Mutating a minibinder against a bacterial phosphoesterase

The target was a bacterial phosphoesterase: MKIGVISDTHIPDAAASLPSEIFRAFRDVDMILHAGDILEMAVIEELSELAEVRAVRGNMDHYDRAYSLPEAATIEVAGFHIGLTHGGGRPAGLARRVREQFDNVDCIVFGHSHRPSSEMLGDVLMFNPGSPTDRRFAPYRSYGILDVGDTITGRIIRID

The starting binder was: SEVDRAEEAIKEKMFKVYHKLFAKANKISPELGREVYVMFYMIMNEFGDVVLEAREEERRRARQ

Co-folded model of the target and the binder:
């Protein structure tokens, strides 16, 4: 089972559209997770043409445009539990603050920093796909894939 | 909570101003629009830190 993971798209404010690589990469995934800072809901509509999308609100998602989206979610797949949230505040301590939001999860997908990472914190995979559009606050543009088998493993994929 | 209500009220006003400013700047040039976006993104991060501090203080007072 493969899950496409994306965050911090910031469309249209930071970039006009998703990179075409996203549509190619997510064509064969079973589900897509968006960790927030979308900004316009047309991004979710485009991704939904590829697979089921679960999304949360980010810090810059105006509630009028993202009113229906929760601030956090827990997704159950293949007997695993995945927390989904955006994160907030200062970059220092972000993963720890995000970790504290969930109990009894195997993985937490988050964003906010635009800096991709895939690290274990205790028994929980902390996974930030970075941003597929940001060139200002990130070292490179990126997205993620979660491979769900006997365990959950994450891959950060650099666009450029 | 009082902090949560204040956060929501302030963010609503901030977004109202931001959307007007971004639209005007972006009409002049996409580059100016992006600079407005970058500045607002930085402001939102600093505001997030203020909210975190306010919540920590609220929690501390509740334990007394």
């Amino acid at each position: 089972m493969k899950i496409g993971v994306i965050s911090d798209t910031h469309i249209p404010d930071a970039a006009a559209s998703l990179p075409s690589e996203i549509f190619r990469a997510f064509r064969d995934v079973d589900m897509i997770l968006h960790a927030g800072d979308i900004l316009e809901m047309a991004v979710i509509e485009e991704l939904s043409e590829l697979a089921e999308v679960r999304a949360v609100r980010g810090n810059m998602d105006h509630y009028d445009r993202a009113y229906s989206l929760p601030e956090a979610a827990t997704i159950e797949v293949a007997g695993f539990h995945i927390g989904l949230t955006h994160g907030g505040g200062r970059p220092a301590g972000l993963a720890r603050r995000v970790r504290e939001q969930f109990d009894n999860v195997d993985c937490i997908v988050f964003g906010h920093s635009h800096r991709p990472s895939s690290e274990m914190l205790g028994d929980v995979l902390m996974f930030n796909p970075g941003s597929p559009t940001d060139r200002r606050f990130a070292p490179y543009r990126s997205y993620g894939i979660l491979d769900v088998g006997d365990t959950i493993t994450g891959r950060i994929i650099r666009i450029d | 909570s009082e902090v949560d209500r204040a956060e929501e009220a302030i963010k609503e006003k901030m977004f109202k101003v931001y959307h007007k400013l971004f639209a005007k700047a972006n009409k002049i040039s996409p580059e100016l629009g992006r600079e407005v976006y970058v500045m607002f993104y930085m402001i939102m991060n600093e505001f997030g830190d203020v909210v975190l501090e306010a919540r920590e203080e609220e929690r501390r007072r509740a334990r007394q």

All structures, and all judgments of whether binding rose, fell or held, were computed rather than measured.

1. The first candidate carried Y37->N, D49->A and L52->F, all in the binder's second helix. Y37 had hydrogen-bonded to target H10 and rested against D13, A14 and M60, while D49 had engaged target R90 and L52 had lain against target R97. With these mutations installed, the binder was predicted to be far inferior. No reliable pose emerged, so the cause was uncertain, though losing the well-surrounded ring at position 37 was a plausible contributor. The starting design remained the template, the best design so far.

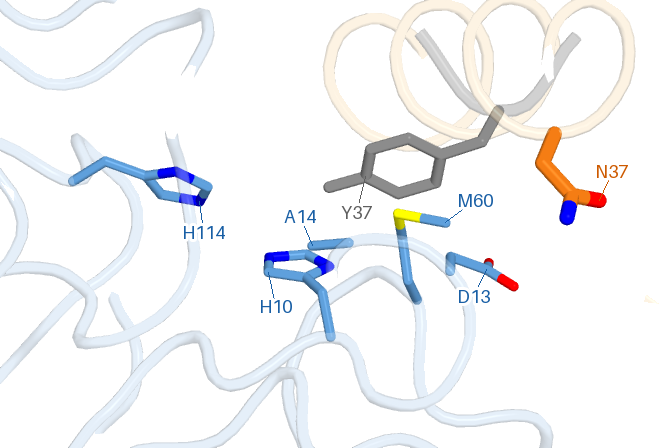
Y37->N is shown by target H10, D13, A14 and M60, with the old side chain gray, the new one orange and target residues blue. Dashes in these pictures mark polar contacts in a single prediction; the text goes by what most predictions agree on, which may be fewer bonds.

2. The next candidate combined Y37->H with Y41->K. Y37 had sat against target H10, and Y41, a helical turn away, had touched target H10, M60 and F137 and hydrogen-bonded to H114 and the H112 backbone. The pair improved predicted binding and entered the template. H37 kept the hydrogen bond to target H10, and K41 kept the one to H112 while lying along M60, H114 and F137. Binder R34 also gained contact with target A14. Slimmer side chains may have fitted better while preserving the polar contacts, but neither mutation could be credited alone.

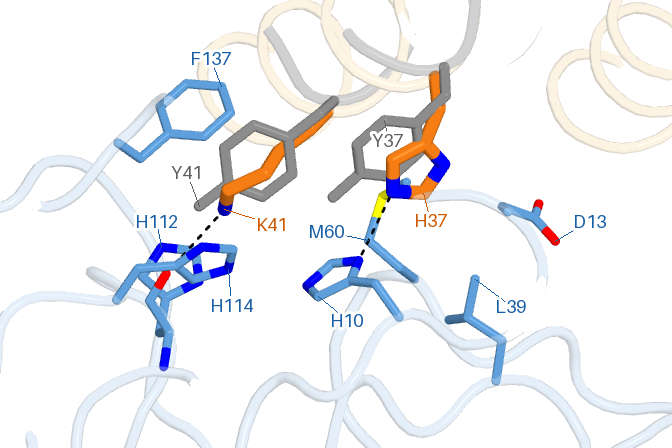
Y41->K and Y37->H are shown with target H10, M60, H112, H114 and F137.

3. F22->H, in the first helix, came with D49->P. F22 had rested on target D13, and D49 had touched target G89 and held R90 through a salt bridge and a backbone hydrogen bond. When introduced into the template, these mutations impaired modelled binding. H22 added a hydrogen bond to the target D13 backbone, but P49 touched only G89, and contacts with target H62 and M60 were lost elsewhere. Proline probably hurt by releasing R90 and straining the helix, since it lacks a backbone NH.

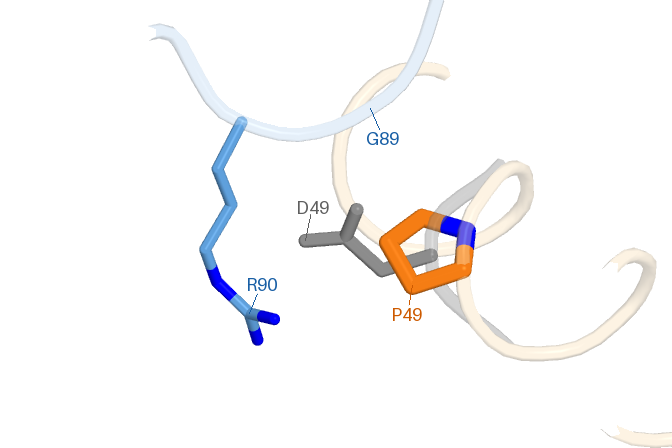
D49->P is shown with target G89 and R90.

4. F22->R and N45->L replaced the ring on target D13 and a second-helix asparagine that had grazed target N59, G89 and H112. With both installed, the binder was computed to be inferior. R22 formed a salt bridge with target D13 but also approached the positive R65, and L45 made only glancing contact. Repulsion may have offset the new ion pair, as a charge feels all its neighbours.

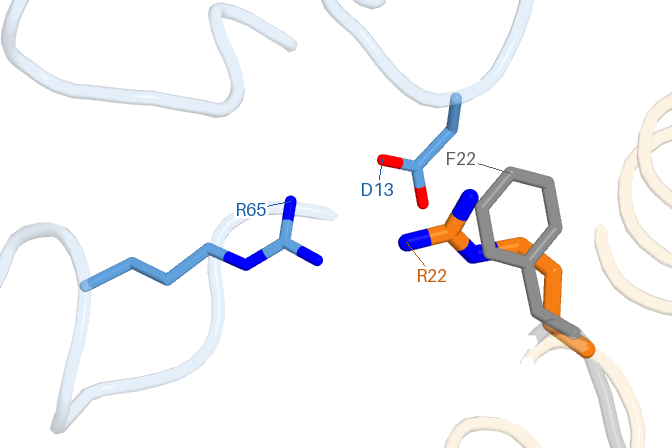
F22->R is shown with target D13 and R65.

5. This candidate carried F15->M, H19->D and D49->S. In the first helix, F15 had lain against target M60 and H62, and H19 had brushed H62; D49 had paired with target R90. The set was predicted to impair binding severely. The binder could not be placed with confidence, so no contacts explained the result, although giving up both an aromatic ring and a salt bridge may have been costly.

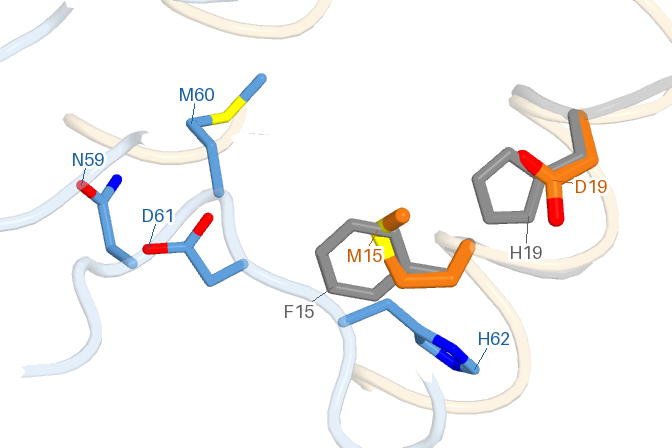
F15->M and H19->D are laid onto the template's pose beside target N59, M60, D61 and H62.

6. F15->T and R34->A shortened the side chain on target M60 and H62 and the one on target A14. Introduced together, they weakened computed binding. T15 reached only M60, and A34 had no lasting partner. New hydrogen bonds from binder E8 and K11 to target Y63 and N59 apparently could not repay the lost packing.

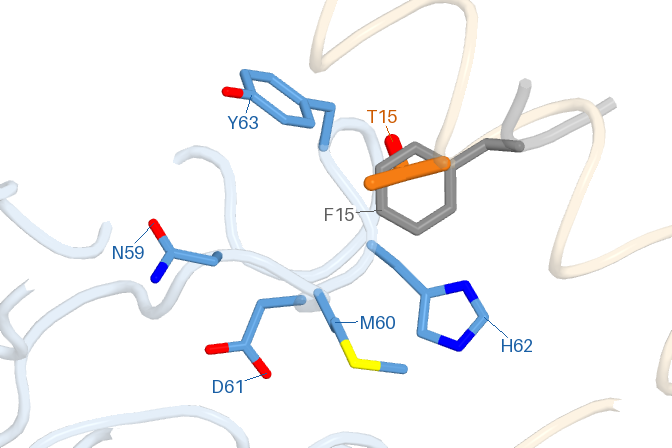
F15->T is shown with target M60, H62 and Y63.

7. E35->K and L52->Q both altered the second helix, where E35 had formed a salt bridge with target R136 and L52 had leaned on target R97. With these in place, the binder was expected to be far inferior. Neither new residue held a steady contact with the target. Putting a positive charge where an acid had paired with arginine was the likelier cause, though it was not tested alone.

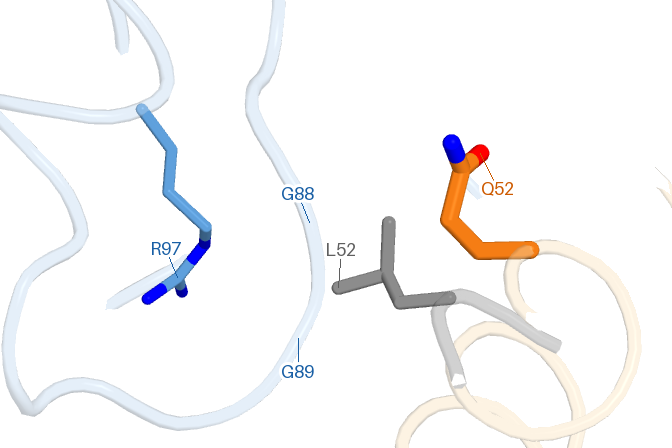
L52->Q is shown with target G88, G89 and R97.

8. E12->N, F15->Y and V38->P came together. E12 had hydrogen-bonded to target H62, F15 had covered target M60 and H62, and V38 had nestled against target R136 and F137. The combination greatly impaired predicted binding. No dependable pose was found. A proline within the second helix could have distorted the face bearing binder H37 and K41, but the other mutations may also have contributed.

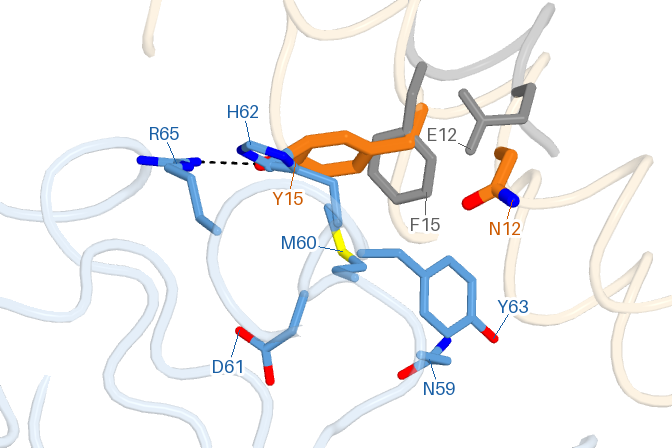
F15->Y and E12->N are shown with target M60, H62, Y63 and R65.

9. R34->L and M42->L changed second-helix residues that had touched target A14 and F137, respectively. When introduced, they improved modelled binding, and both were carried forward in the template. Each leucine kept its predecessor's partner, so the contacts alone did not explain the gain. Leucine favors helices and is less flexible than arginine or methionine, which may have suited these nonpolar partners.

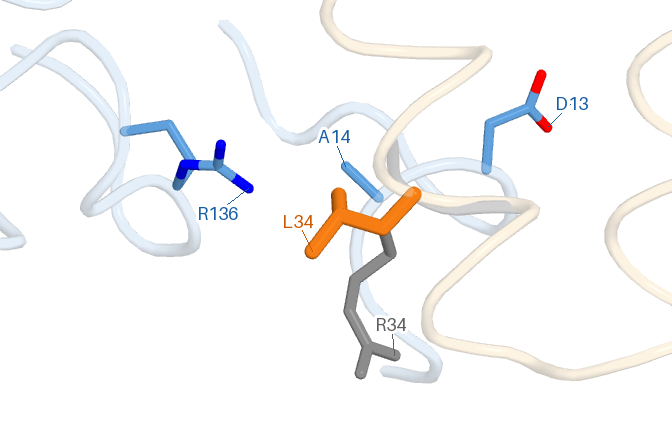
R34->L is shown with target D13, A14 and R136.

10. F40->V was paired with N45->A. F40 had pressed on target M60, and N45 had skimmed target N59, G89 and H112. With the pair installed, the binder was predicted to be much poorer. V40 still touched M60, A45 just reached G89, and binder Y18 and H37 gained contact with M60. Valine may have filled the space less well than a ring, and its branching suits helices poorly, but the contacts did not account for so large a drop.

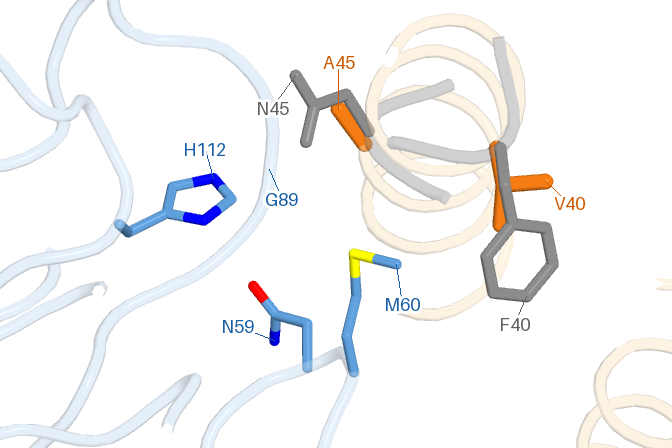
N45->A and F40->V are shown with target N59, M60, G89 and H112.

11. F15->T and L52->Q were now combined. F15 had lain on target M60 and H62, while L52 had only brushed target G88, G89 and R97 in this template. The mutations were computed to impair binding. T15 touched target H62 and Y63 but left M60, and Q52 hydrogen-bonded to target R97. As in candidate 6, threonine seemed too small to span M60 and H62. The milder loss than in candidate 7, which shared L52->Q, also cast suspicion on E35->K there.

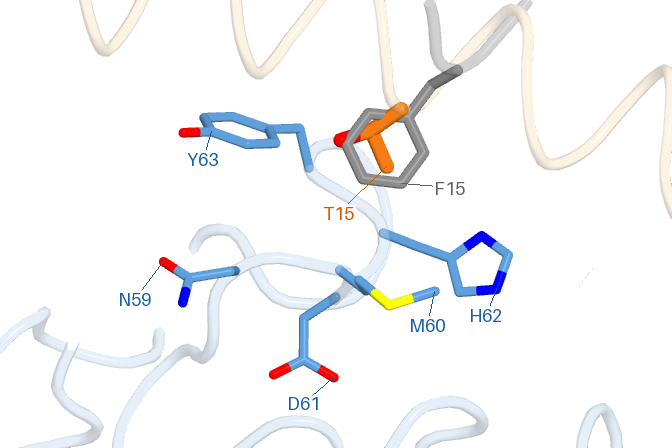
F15->T is shown beside target N59, M60, H62 and Y63.

12. This candidate carried N26->R, E35->D and D49->A. N26, in the first helix, had lacked a steady partner, whereas E35 and D49 had formed salt bridges with target R136 and R90. When introduced into the template, the mutations sharply reduced predicted binding. No trustworthy pose was available to show why. Aspartate kept the charge at position 35 but may have been too short to reach R136.

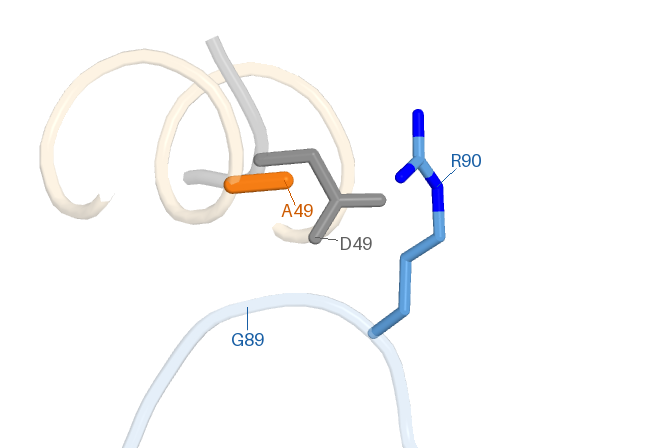
D49->A is shown with target G89 and R90.

13. N26->R and D49->A were next joined by F22->L. F22 had rested on target D13, N26 had been unengaged, and D49 had held target R90. With these installed, the binder was predicted to be superior, and it became the template. L22 stayed on target D13, and R26 hydrogen-bonded to the backbone of P12 and D13, as suits a long hydrogen-bond donor. A49 still touched target R90, while binder E46 took over the salt bridge. Candidate 12 differed only at positions 22 and 35, suggesting that keeping E35, gaining L22 or both made the difference.

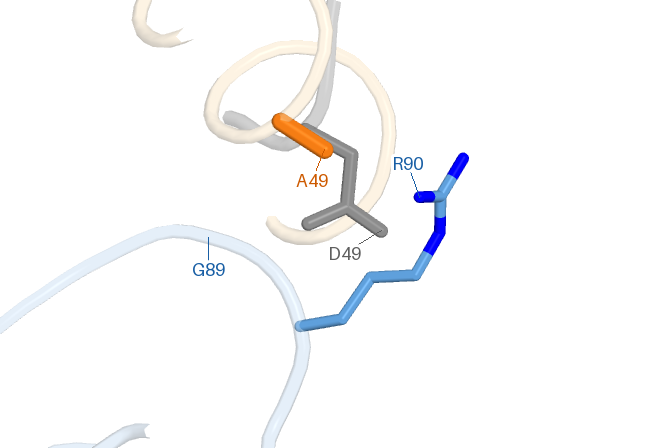
D49->A is drawn beside target G89 and R90.

14. L22->F and K41->Y restored two starting residues. L22 had touched target D13, and K41 had run along target M60, H114 and F137 to the H112 backbone. The reversal impaired modelled binding. F22 still met D13, and Y41 kept the hydrogen bond and its contacts with H114 and F137, but missed M60. This supported a preference for a slimmer side chain at one or both positions.

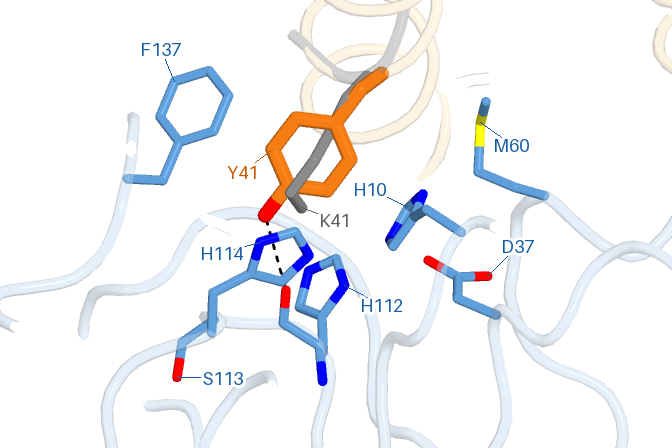
K41->Y is shown with target H10, M60, H112, H114 and F137.

15. E12->M, H19->Y and L52->Y were tried together. E12 had grazed target H62, H19 had grazed target D64 and R65, and L52 had rested on target R97. When introduced, they had essentially no effect on predicted binding, and the template stayed. M12 found no steady partner, Y19 met target H62, and Y52 lay on target R97 and hydrogen-bonded to E100. These positions were probably peripheral enough that added contacts counted for little.

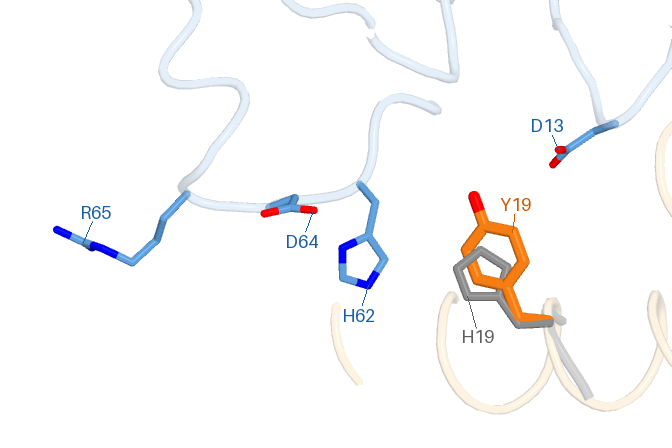
H19->Y is shown with target D13, H62, D64 and R65.

16. E12->W and H19->D replaced residues that had lightly touched target H62, D64 and R65. With both installed, the binder was computed to be about equivalent, and neither was kept. W12 spread over target H62, Y63 and D64, and D19 formed a salt bridge with R65. The cost of stripping water from these polar groups may have cancelled the gain.

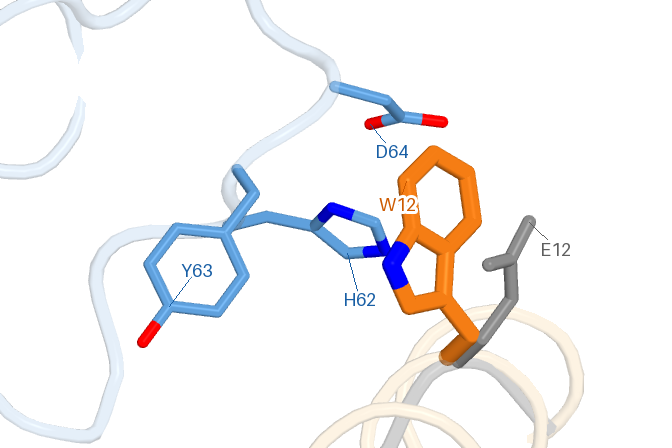
E12->W is shown with target H62, Y63 and D64.

The best design was candidate 13, predicted to bind far better than the start. It carried F22->L, N26->R, R34->L, Y37->H, Y41->K, M42->L and D49->A.

Its sequence was: SEVDRAEEAIKEKMFKVYHKLLAKARKISPELGLEVHVMFKLIMNEFGAVVLEAREEERRRARQ

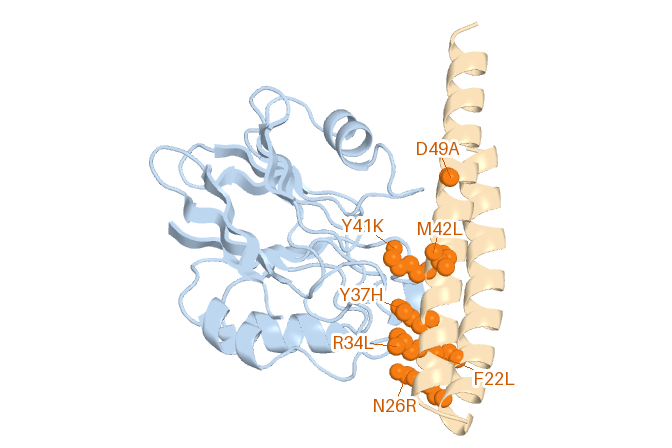
The final complex is shown with the target pale blue, the binder pale orange and side chains that differ from the start as orange spheres.

The predictions favored an interface built on the binder's second helix, although mutations always came in groups and individual preferences remained inferences. Position 37 suited a compact hydrogen-bonding ring facing target H10, and position 41 a long, slim donor reaching the target H112 backbone. Position 35 favored glutamate opposite target R136. Nonpolar binder residues surrounded them, with L34 on target A14, V38 and L42 on target F137, and F40 on target M60. Alanine served at position 49 when binder E46 paired with target R90.

On the first helix, the predictions favored phenylalanine at 15 across target M60 and H62, leucine at 22 on target D13, and arginine at 26 reaching the nearby target backbone. Extra contacts from positions 12, 19 and 52 brought no clear benefit. The changes to avoid were proline in the second helix, small replacements for the rings at 15, 37 and 40, a shortened or reversed charge at 35, and a positive residue at 22 near target R65.